Improving a minibinder against a Thermoprotei nucleotidyltransferase

The target is a nucleotidyltransferase from Thermoprotei, or possibly one domain of it. Its site combines a helical face of basic and aromatic residues, exposed strands and neighbouring loops.

Target sequence: MAQTKEILKKIKKIILKVADEYGVEIDRIILFGSRARGDFEEHSDWDLLVVVKGHMNVKRKRELWYEIYRRINLPLDLLIVSYDDFERNRESVGFIYRYAIAEGRII

Starting binder, 94 residues: MKKREISVGKAIRKFILYLFLNGKKLTKKQIDILKKILKENFPDPEVFFEELDGKDIDDLDKDEFYDFVFSSPLSGFAKGKKIDFEELKKLLEQ

Modelled complex:
Amino acid sequence: MAQTKEILKKIKKIILKVADEYGVEIDRIILFGSRARGDFEEHSDWDLLVVVKGHMNVKRKRELWYEIYRRINLPLDLLIVSYDDFERNRESVGFIYRYAIAEGRII
Amino acid sequence: MKKREISVGKAIRKFILYLFLNGKKLTKKQIDILKKILKENFPDPEVFFEELDGKDIDDLDKDEFYDFVFSSPLSGFAKGKKIDFEELKKLLEQ
């Protein structure tokens, strides 16, 4: 738990720094999946949902996605969504957003 | 002994990352294969209709497909079917 908190603090710092370099404002970062539930294995992915403010074209989103992966040397699975899409779909049963909200934690 | 299966969305993102780290991008053929895999693993068209604002997944161009994979809840759908990443990689690299 203490090790997880320190790792998440580093992850958050890196994501915010990369977003700032790209002129992107982050609304929130949600950790979900096994690492949020506490039933993870040592090599389990860090499942992250990054909610960004404003609209981002596909090219910028792809560049942001790649840059975050380059800077974080962990088994990462990253989704980047707009705030509008997140709010529109947060209650949809089949969508990861509902699971991320229910089991996840804002880091 | 890496026989762990992962969600289709996660597998696709891992493959895209793998290509990127090797200086490569998805080909048209690879995108067509991935679209087929997604349709087979998410057969309910209402889910695609809602996410794609009424657009058919087959009609996505390359940029729209990448946007779907990076940000779509369907591509990260926790309840989606699981596949073996090494088998997906073999299929896409034929």

All structures and effects here come from computation, and none from experiment. Each candidate changes the binder and is compared with the baseline, the best design so far.

Initially, the binder's first helix lies against target Trp65, Tyr66 and Tyr69 and forms salt bridges with target Asp45, Asp47 and Asp77. Its fourth helix meets target Val58, Lys61, Arg62 and Ile80, and the following loop reaches target Phe95, Tyr97 and Tyr99.

In this binder, Arg4Tyr + Arg13Leu is predicted to reduce binding sharply. Binder Arg4 pairs with target Glu41, while Arg13, in the first helix, pairs with target Asp77 and rests on Trp65 and Leu79. The candidate has no reliable bound arrangement. Losing both salt bridges may be responsible, but neither change can be blamed alone.

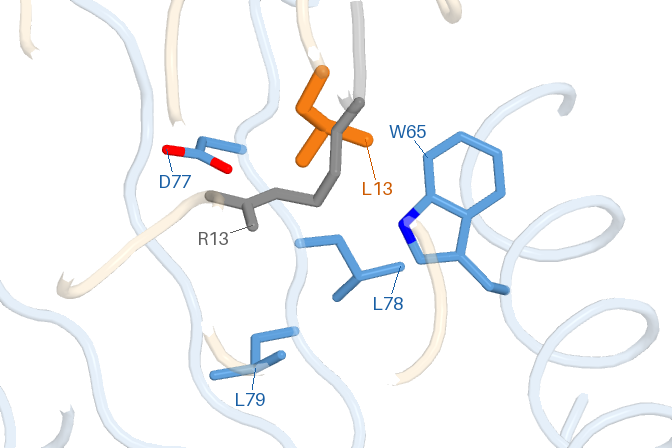
Arg13Leu near target Trp65, Asp77 and Leu79, with the old side chain gray, the new one orange and target residues blue. Dashes in these pictures mark polar contacts in a single prediction; only those that persist from model to model count as bonds in the text.

Gly76Pro is predicted to be neutral for binding relative to the baseline. Neither residue at this loop position holds a steady contact with the target, and the stiffer proline seems tolerated. The baseline stays.

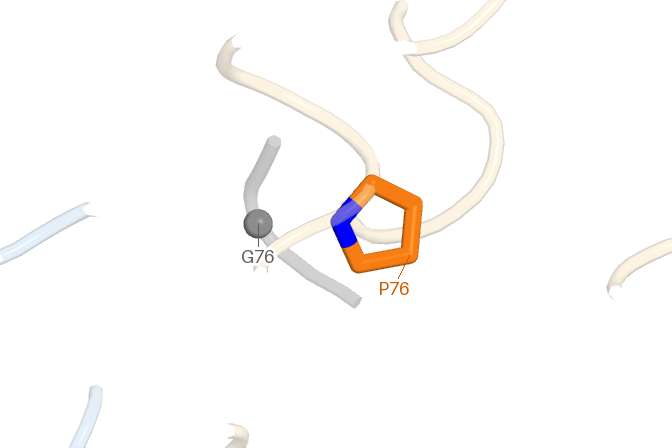
Gly76Pro, with the old binder overlaid on the new pose and no target residue close enough to draw.

Ile6Tyr appears, in the prediction, to improve binding. The isoleucine, in the opening loop, has no lasting contact, and tyrosine only grazes target Asp45. Elsewhere, binder Glu51, Asp63 and Pro73 gain contacts with target Phe95, Val58 and Ile96, respectively, so the benefit may be indirect. This becomes the baseline.

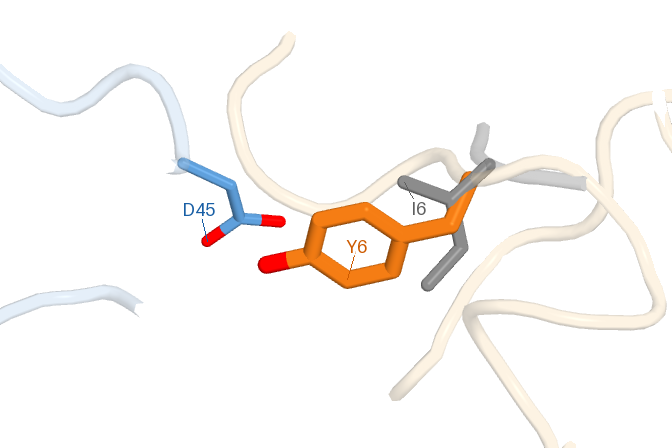
Ile6Tyr beside target Asp45.

The Tyr6Ile + Lys25Pro + Pro73Met variant's predicted affinity sinks below the baseline. Proline removes a lysine lying unfavourably near target Arg62. However, Met73 merely brushes target Gly94, where Pro73 sits against Phe95 and Ile96. Tyr6's light touch on target Asp45 also goes, as do contacts of binder Lys10 and Lys14 with that aspartate. Either set of losses could matter.

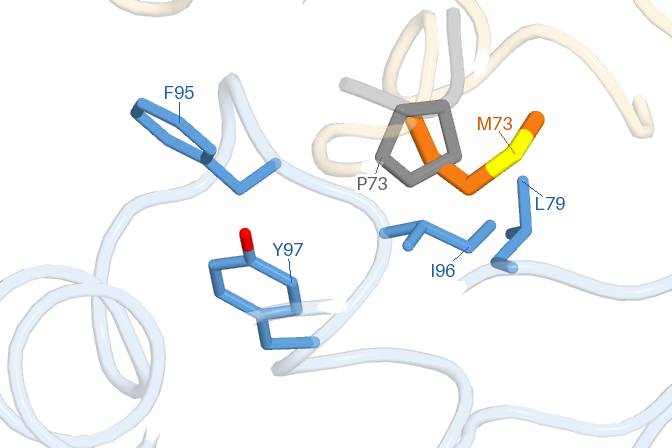
Pro73Met near target Leu79, Phe95, Ile96 and Tyr97.

Glu51Tyr + Phe70Ile + Leu74Tyr seems to enhance modelled affinity. Tyr51, in the third helix, keeps the contact with target Phe95. Ile70, in the fourth, preserves the packing against target Arg62 and Trp65 and the backbone hydrogen bond with Ile80, so a ring is apparently unnecessary there. Tyr74 skims target Gly94 to Ile96, where leucine has no steady contact, and neighbouring binder Pro73 gains a backbone hydrogen bond with target Ile96. Credit cannot be divided, and all three changes enter the baseline.

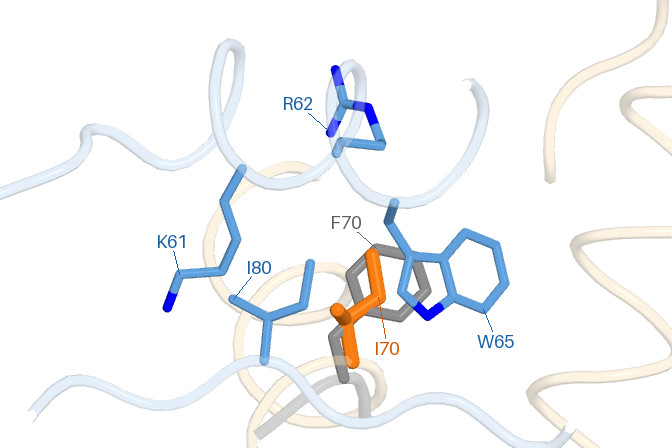
Phe70Ile among target Lys61, Arg62, Trp65 and Ile80.

The predicted binding outcome for Tyr74Lys, against this baseline, is a wash. Lysine retains only a faint contact with target Ile96, suggesting that the ring's glancing contacts contribute little. Tyr74 stays.

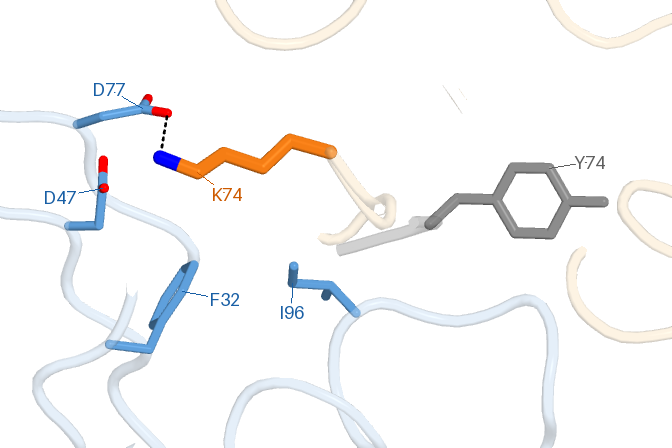
Tyr74Lys near target Phe32, Asp47, Asp77 and Ile96, with the old binder overlaid on the new pose.

In this binder, Ile16Leu + Ser71Thr is expected to reduce binding. Leu16, in the first helix, meets target Trp65 just as isoleucine does. In the fourth helix, Ser71 hydrogen bonds to target Lys61 and the backbone of Ile80, whereas threonine only presses against them. Its extra methyl group may spoil the geometry, although the paired change leaves this uncertain.

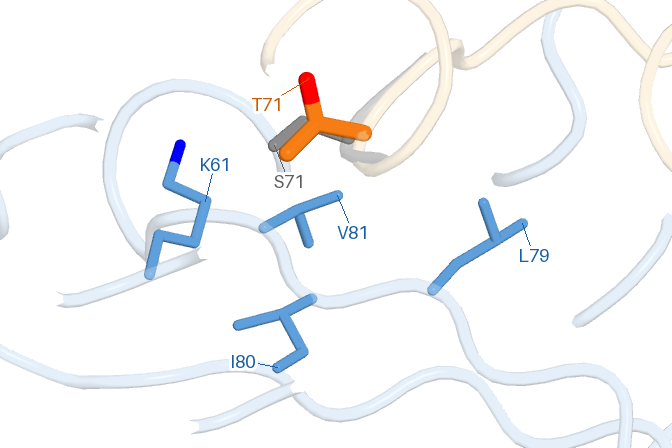
Ser71Thr beside target Lys61, Leu79, Ile80 and Val81.

Tyr66Ala is predicted to be detrimental to binding relative to the baseline. Binder Tyr66, in the fourth helix, lies against target Arg62, which alanine can hardly reach. Aromatic rings make good partners for arginine, and losing that surface plausibly explains the result. Tyr66 is kept.

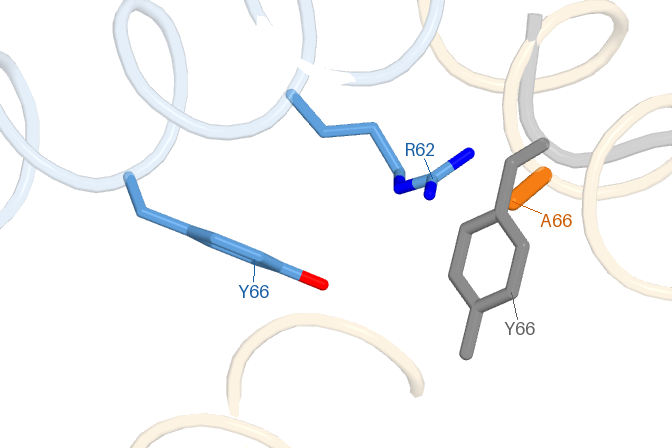
Binder Tyr66Ala opposite target Arg62 and Tyr66.

Arg13Tyr appears to impair predicted binding severely. Tyrosine still lies against target Trp65 and Leu79 and adds hydrogen bonds to Trp65, Tyr69 and the Leu78 backbone. Yet it cannot form the salt bridge with target Asp77, which binder Lys10 and Lys14 take up instead. Binder Ile70 and Ser71 also lose their hydrogen bonds to the target Ile80 backbone. As with the earlier leucine, the inference is that this spot needs arginine's charge and reach.

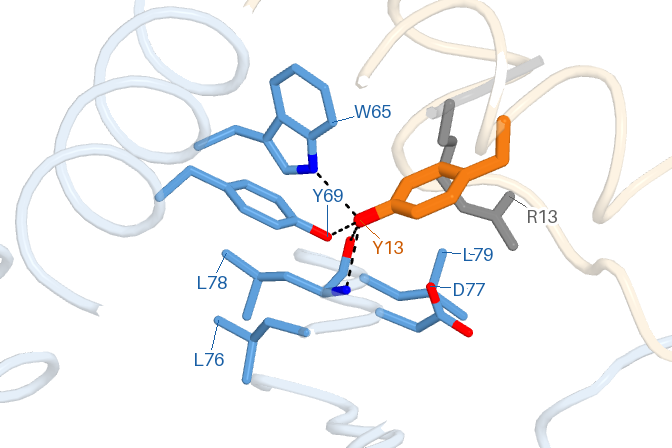
Arg13Tyr among target Trp65, Tyr69, Asp77, Leu78 and Leu79.

The Tyr74Asp variant's computed affinity rises above the baseline. Aspartate only grazes target Ile96, much as lysine does, so its own contacts do not explain the gain. Nearby, the backbone of binder Ser71 gains a hydrogen bond to target Tyr97 while Pro73 loses contact with that ring, hinting that the loop settles differently. Asp74 joins the baseline.

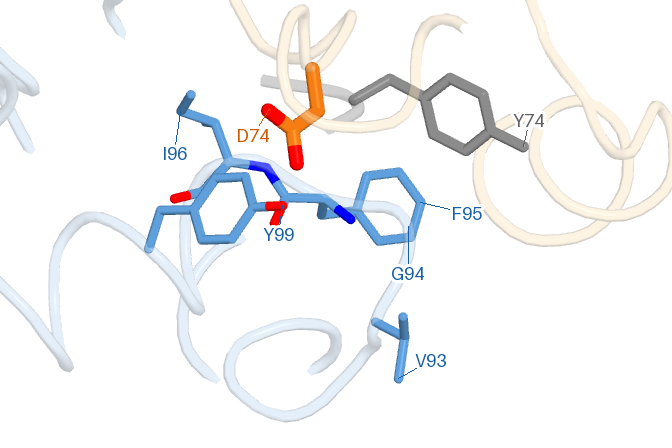
Tyr74Asp near target Gly94, Phe95, Ile96 and Tyr99.

Leu17Val seems to leave predicted affinity intact. In the first helix, leucine contacts target Tyr66 and Tyr69, and valine contacts Trp65 and Tyr69. Binder Ile16 and Phe20 also shift their contacts, so this aromatic patch apparently accepts either aliphatic side chain. Leu17 remains.

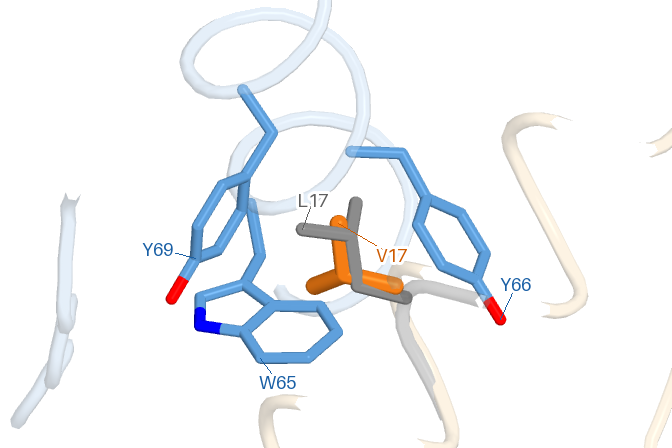
Leu17Val facing target Trp65, Tyr66 and Tyr69.

The computed binding outcome for Tyr51Arg + Lys62Glu, compared with the baseline, is a gain. Position 51 moves from target Phe95 to Ile96, and binder Pro73 now rests against target Leu79 and Tyr97. Position 62, in the fourth helix, has no steady contact either way, though a negative charge could suit the basic target helix. Neither change is isolated, and both are carried forward.

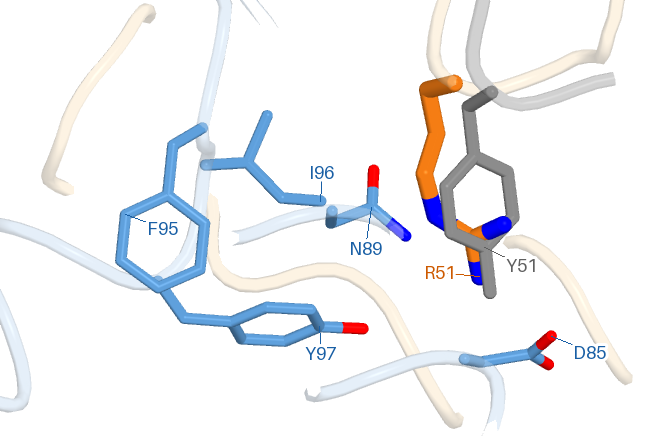
Tyr51Arg near target Asp85, Asn89, Phe95, Ile96 and Tyr97.

In this binder, Ser71Phe is predicted to reduce binding greatly. The ring contacts target Lys61 and Ile80, but serine's hydrogen bonds to both disappear, along with the backbone bond to Tyr97. Binder Ile70 also loses its backbone bond with target Ile80. Together with the threonine candidate, this suggests room for only a small hydrogen-bonding side chain.

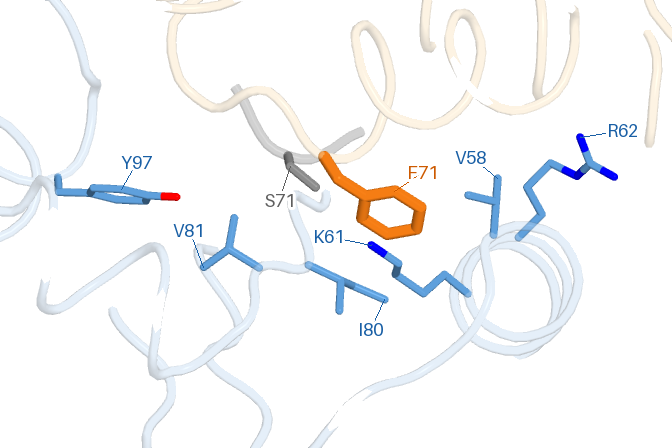
Ser71Phe among target Lys61, Arg62, Ile80, Val81 and Tyr97.

Asp32Lys + Pro43Ile is expected to be strongly detrimental to binding relative to the baseline. Neither position, in the second helix and a loop respectively, contacts the target steadily before or after. Still, the binder shifts: its Arg13, Leu17 and Phe20 lose packing, and its Asp74 approaches the like-charged target Asp77. The changes may disturb the binder's own shape.

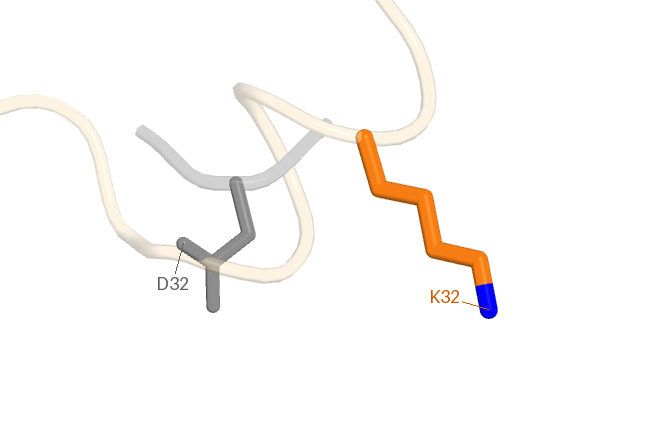
Asp32Lys, with the old binder overlaid on the new pose and no target residue close enough to draw.

Leu21Lys appears to have no effect on modelled binding. Both residues reach from the first helix to target Tyr66, and lysine's hydrocarbon stem can presumably stand in for leucine. The baseline is unchanged.

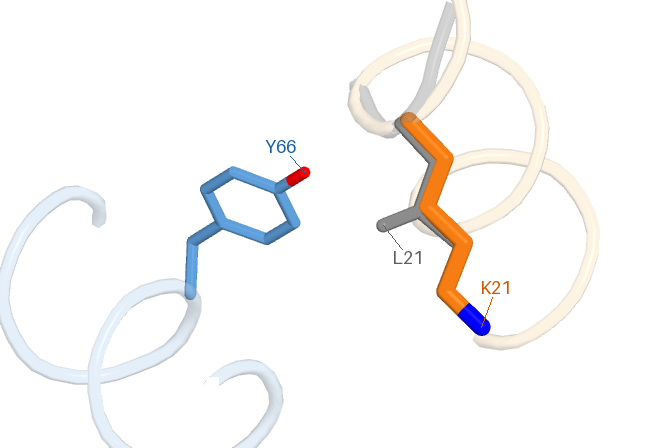
Leu21Lys beside target Tyr66.

The Val47Ala + Arg51Tyr variant's expected affinity falls below the baseline. In the third helix, position 47 trades target Gly94 for Phe95. Tyr51 leaves target Ile96 for Asn89, Phe95 and Tyr97, hydrogen bonding to the last. The added contacts do not account for the decline, a reminder that more contact need not mean a better fit.

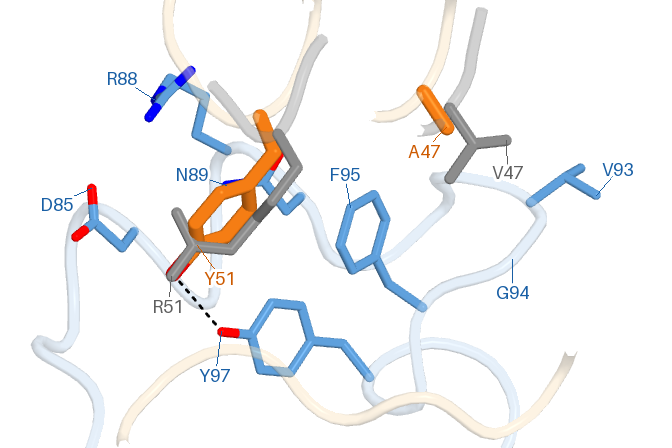
Arg51Tyr and Val47Ala near target Asn89, Gly94, Phe95 and Tyr97.

Ser7Pro + Ile57Val + Gly76Phe seems to diminish computed affinity. Loop positions 7 and 57 have no steady target contact in either form. Phe76 lies against target Phe32 and Ile96, where glycine just brushes Tyr99. These contacts offer no clear explanation, and any of the changes could be responsible.

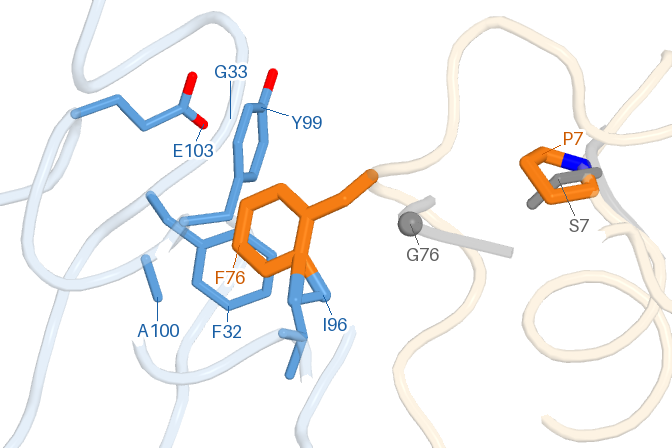
Gly76Phe and Ser7Pro with target Phe32, Ile96 and Tyr99, the old binder overlaid on the new pose.

The predicted binding outcome for Arg51Tyr + Asp58Glu + Gly76Phe, against the baseline, is a loss. Tyr51 and Phe76 both settle on target Phe95, while binder positions 51 and 77 lose target Ile96. Loop position 58 makes no steady contact. Both aromatic changes have now recurred in weaker candidates, which casts suspicion on them without isolating either.

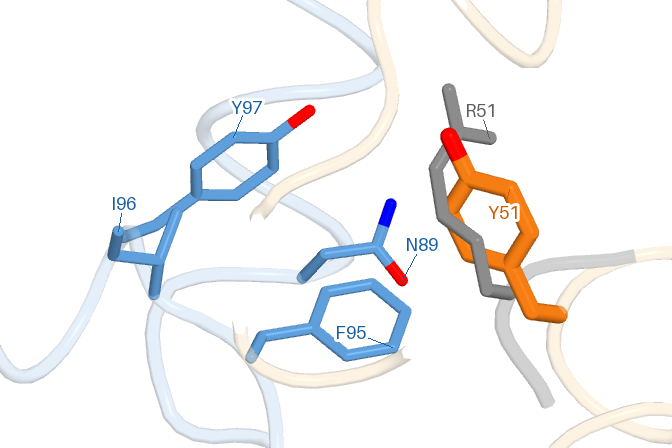
Arg51Tyr near target Asn89, Phe95, Ile96 and Tyr97.

In this binder, Phe77Leu is not predicted to alter binding. Leucine keeps this loop position's contact with target Ile96 and adds Tyr99, so a smaller hydrophobic residue seems sufficient. Phe77 stays.

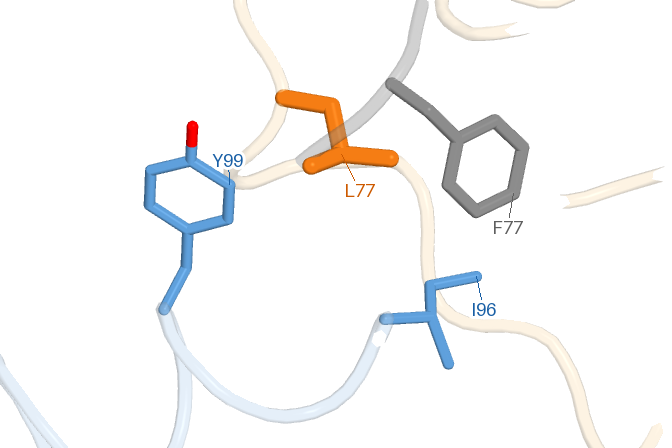
Phe77Leu near target Ile96 and Tyr99, with the old binder overlaid on the new pose.

The best design carries Ile6Tyr + Glu51Arg + Lys62Glu + Phe70Ile + Leu74Asp. It is predicted to bind far better than the starting binder, with a confidently modelled interface.

Final sequence: MKKREYSVGKAIRKFILYLFLNGKKLTKKQIDILKKILKENFPDPEVFFERLDGKDIDDLDEDEFYDFVISSPDSGFAKGKKIDFEELKKLLEQ

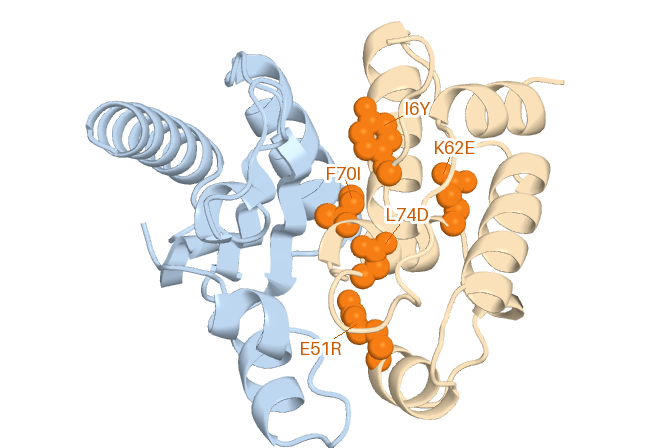
The final complex, with the target pale blue, the binder pale orange and side chains that differ from the start as orange spheres.

For this target, the predictions favor positive charge facing its aspartates: binder Arg13 at Asp77, Lys10 at Asp45 and Asp47, and Lys14 at Asp45. The target's aromatic patch takes hydrophobic surface from binder positions 16, 17, 20 and 21, with some latitude at 17 and 21. At the target's basic residues, the favored design places binder Asp63 and Asp67 in salt bridges and the ring of binder Tyr66 against target Arg62. Binder Ile70 and the small, polar Ser71 hold the backbone of target Ile80, while binder Arg51, Pro73 and Phe77 cover target Ile96. At the margins, the predictions favor binder Tyr6 and Asp74, perhaps for indirect reasons.

They argue against replacing binder Arg13 with an uncharged residue, enlarging Ser71 or trimming Tyr66. More tentatively, they discourage phenylalanine at 76, restoring tyrosine at 51, and assuming that positions away from the interface are free to change.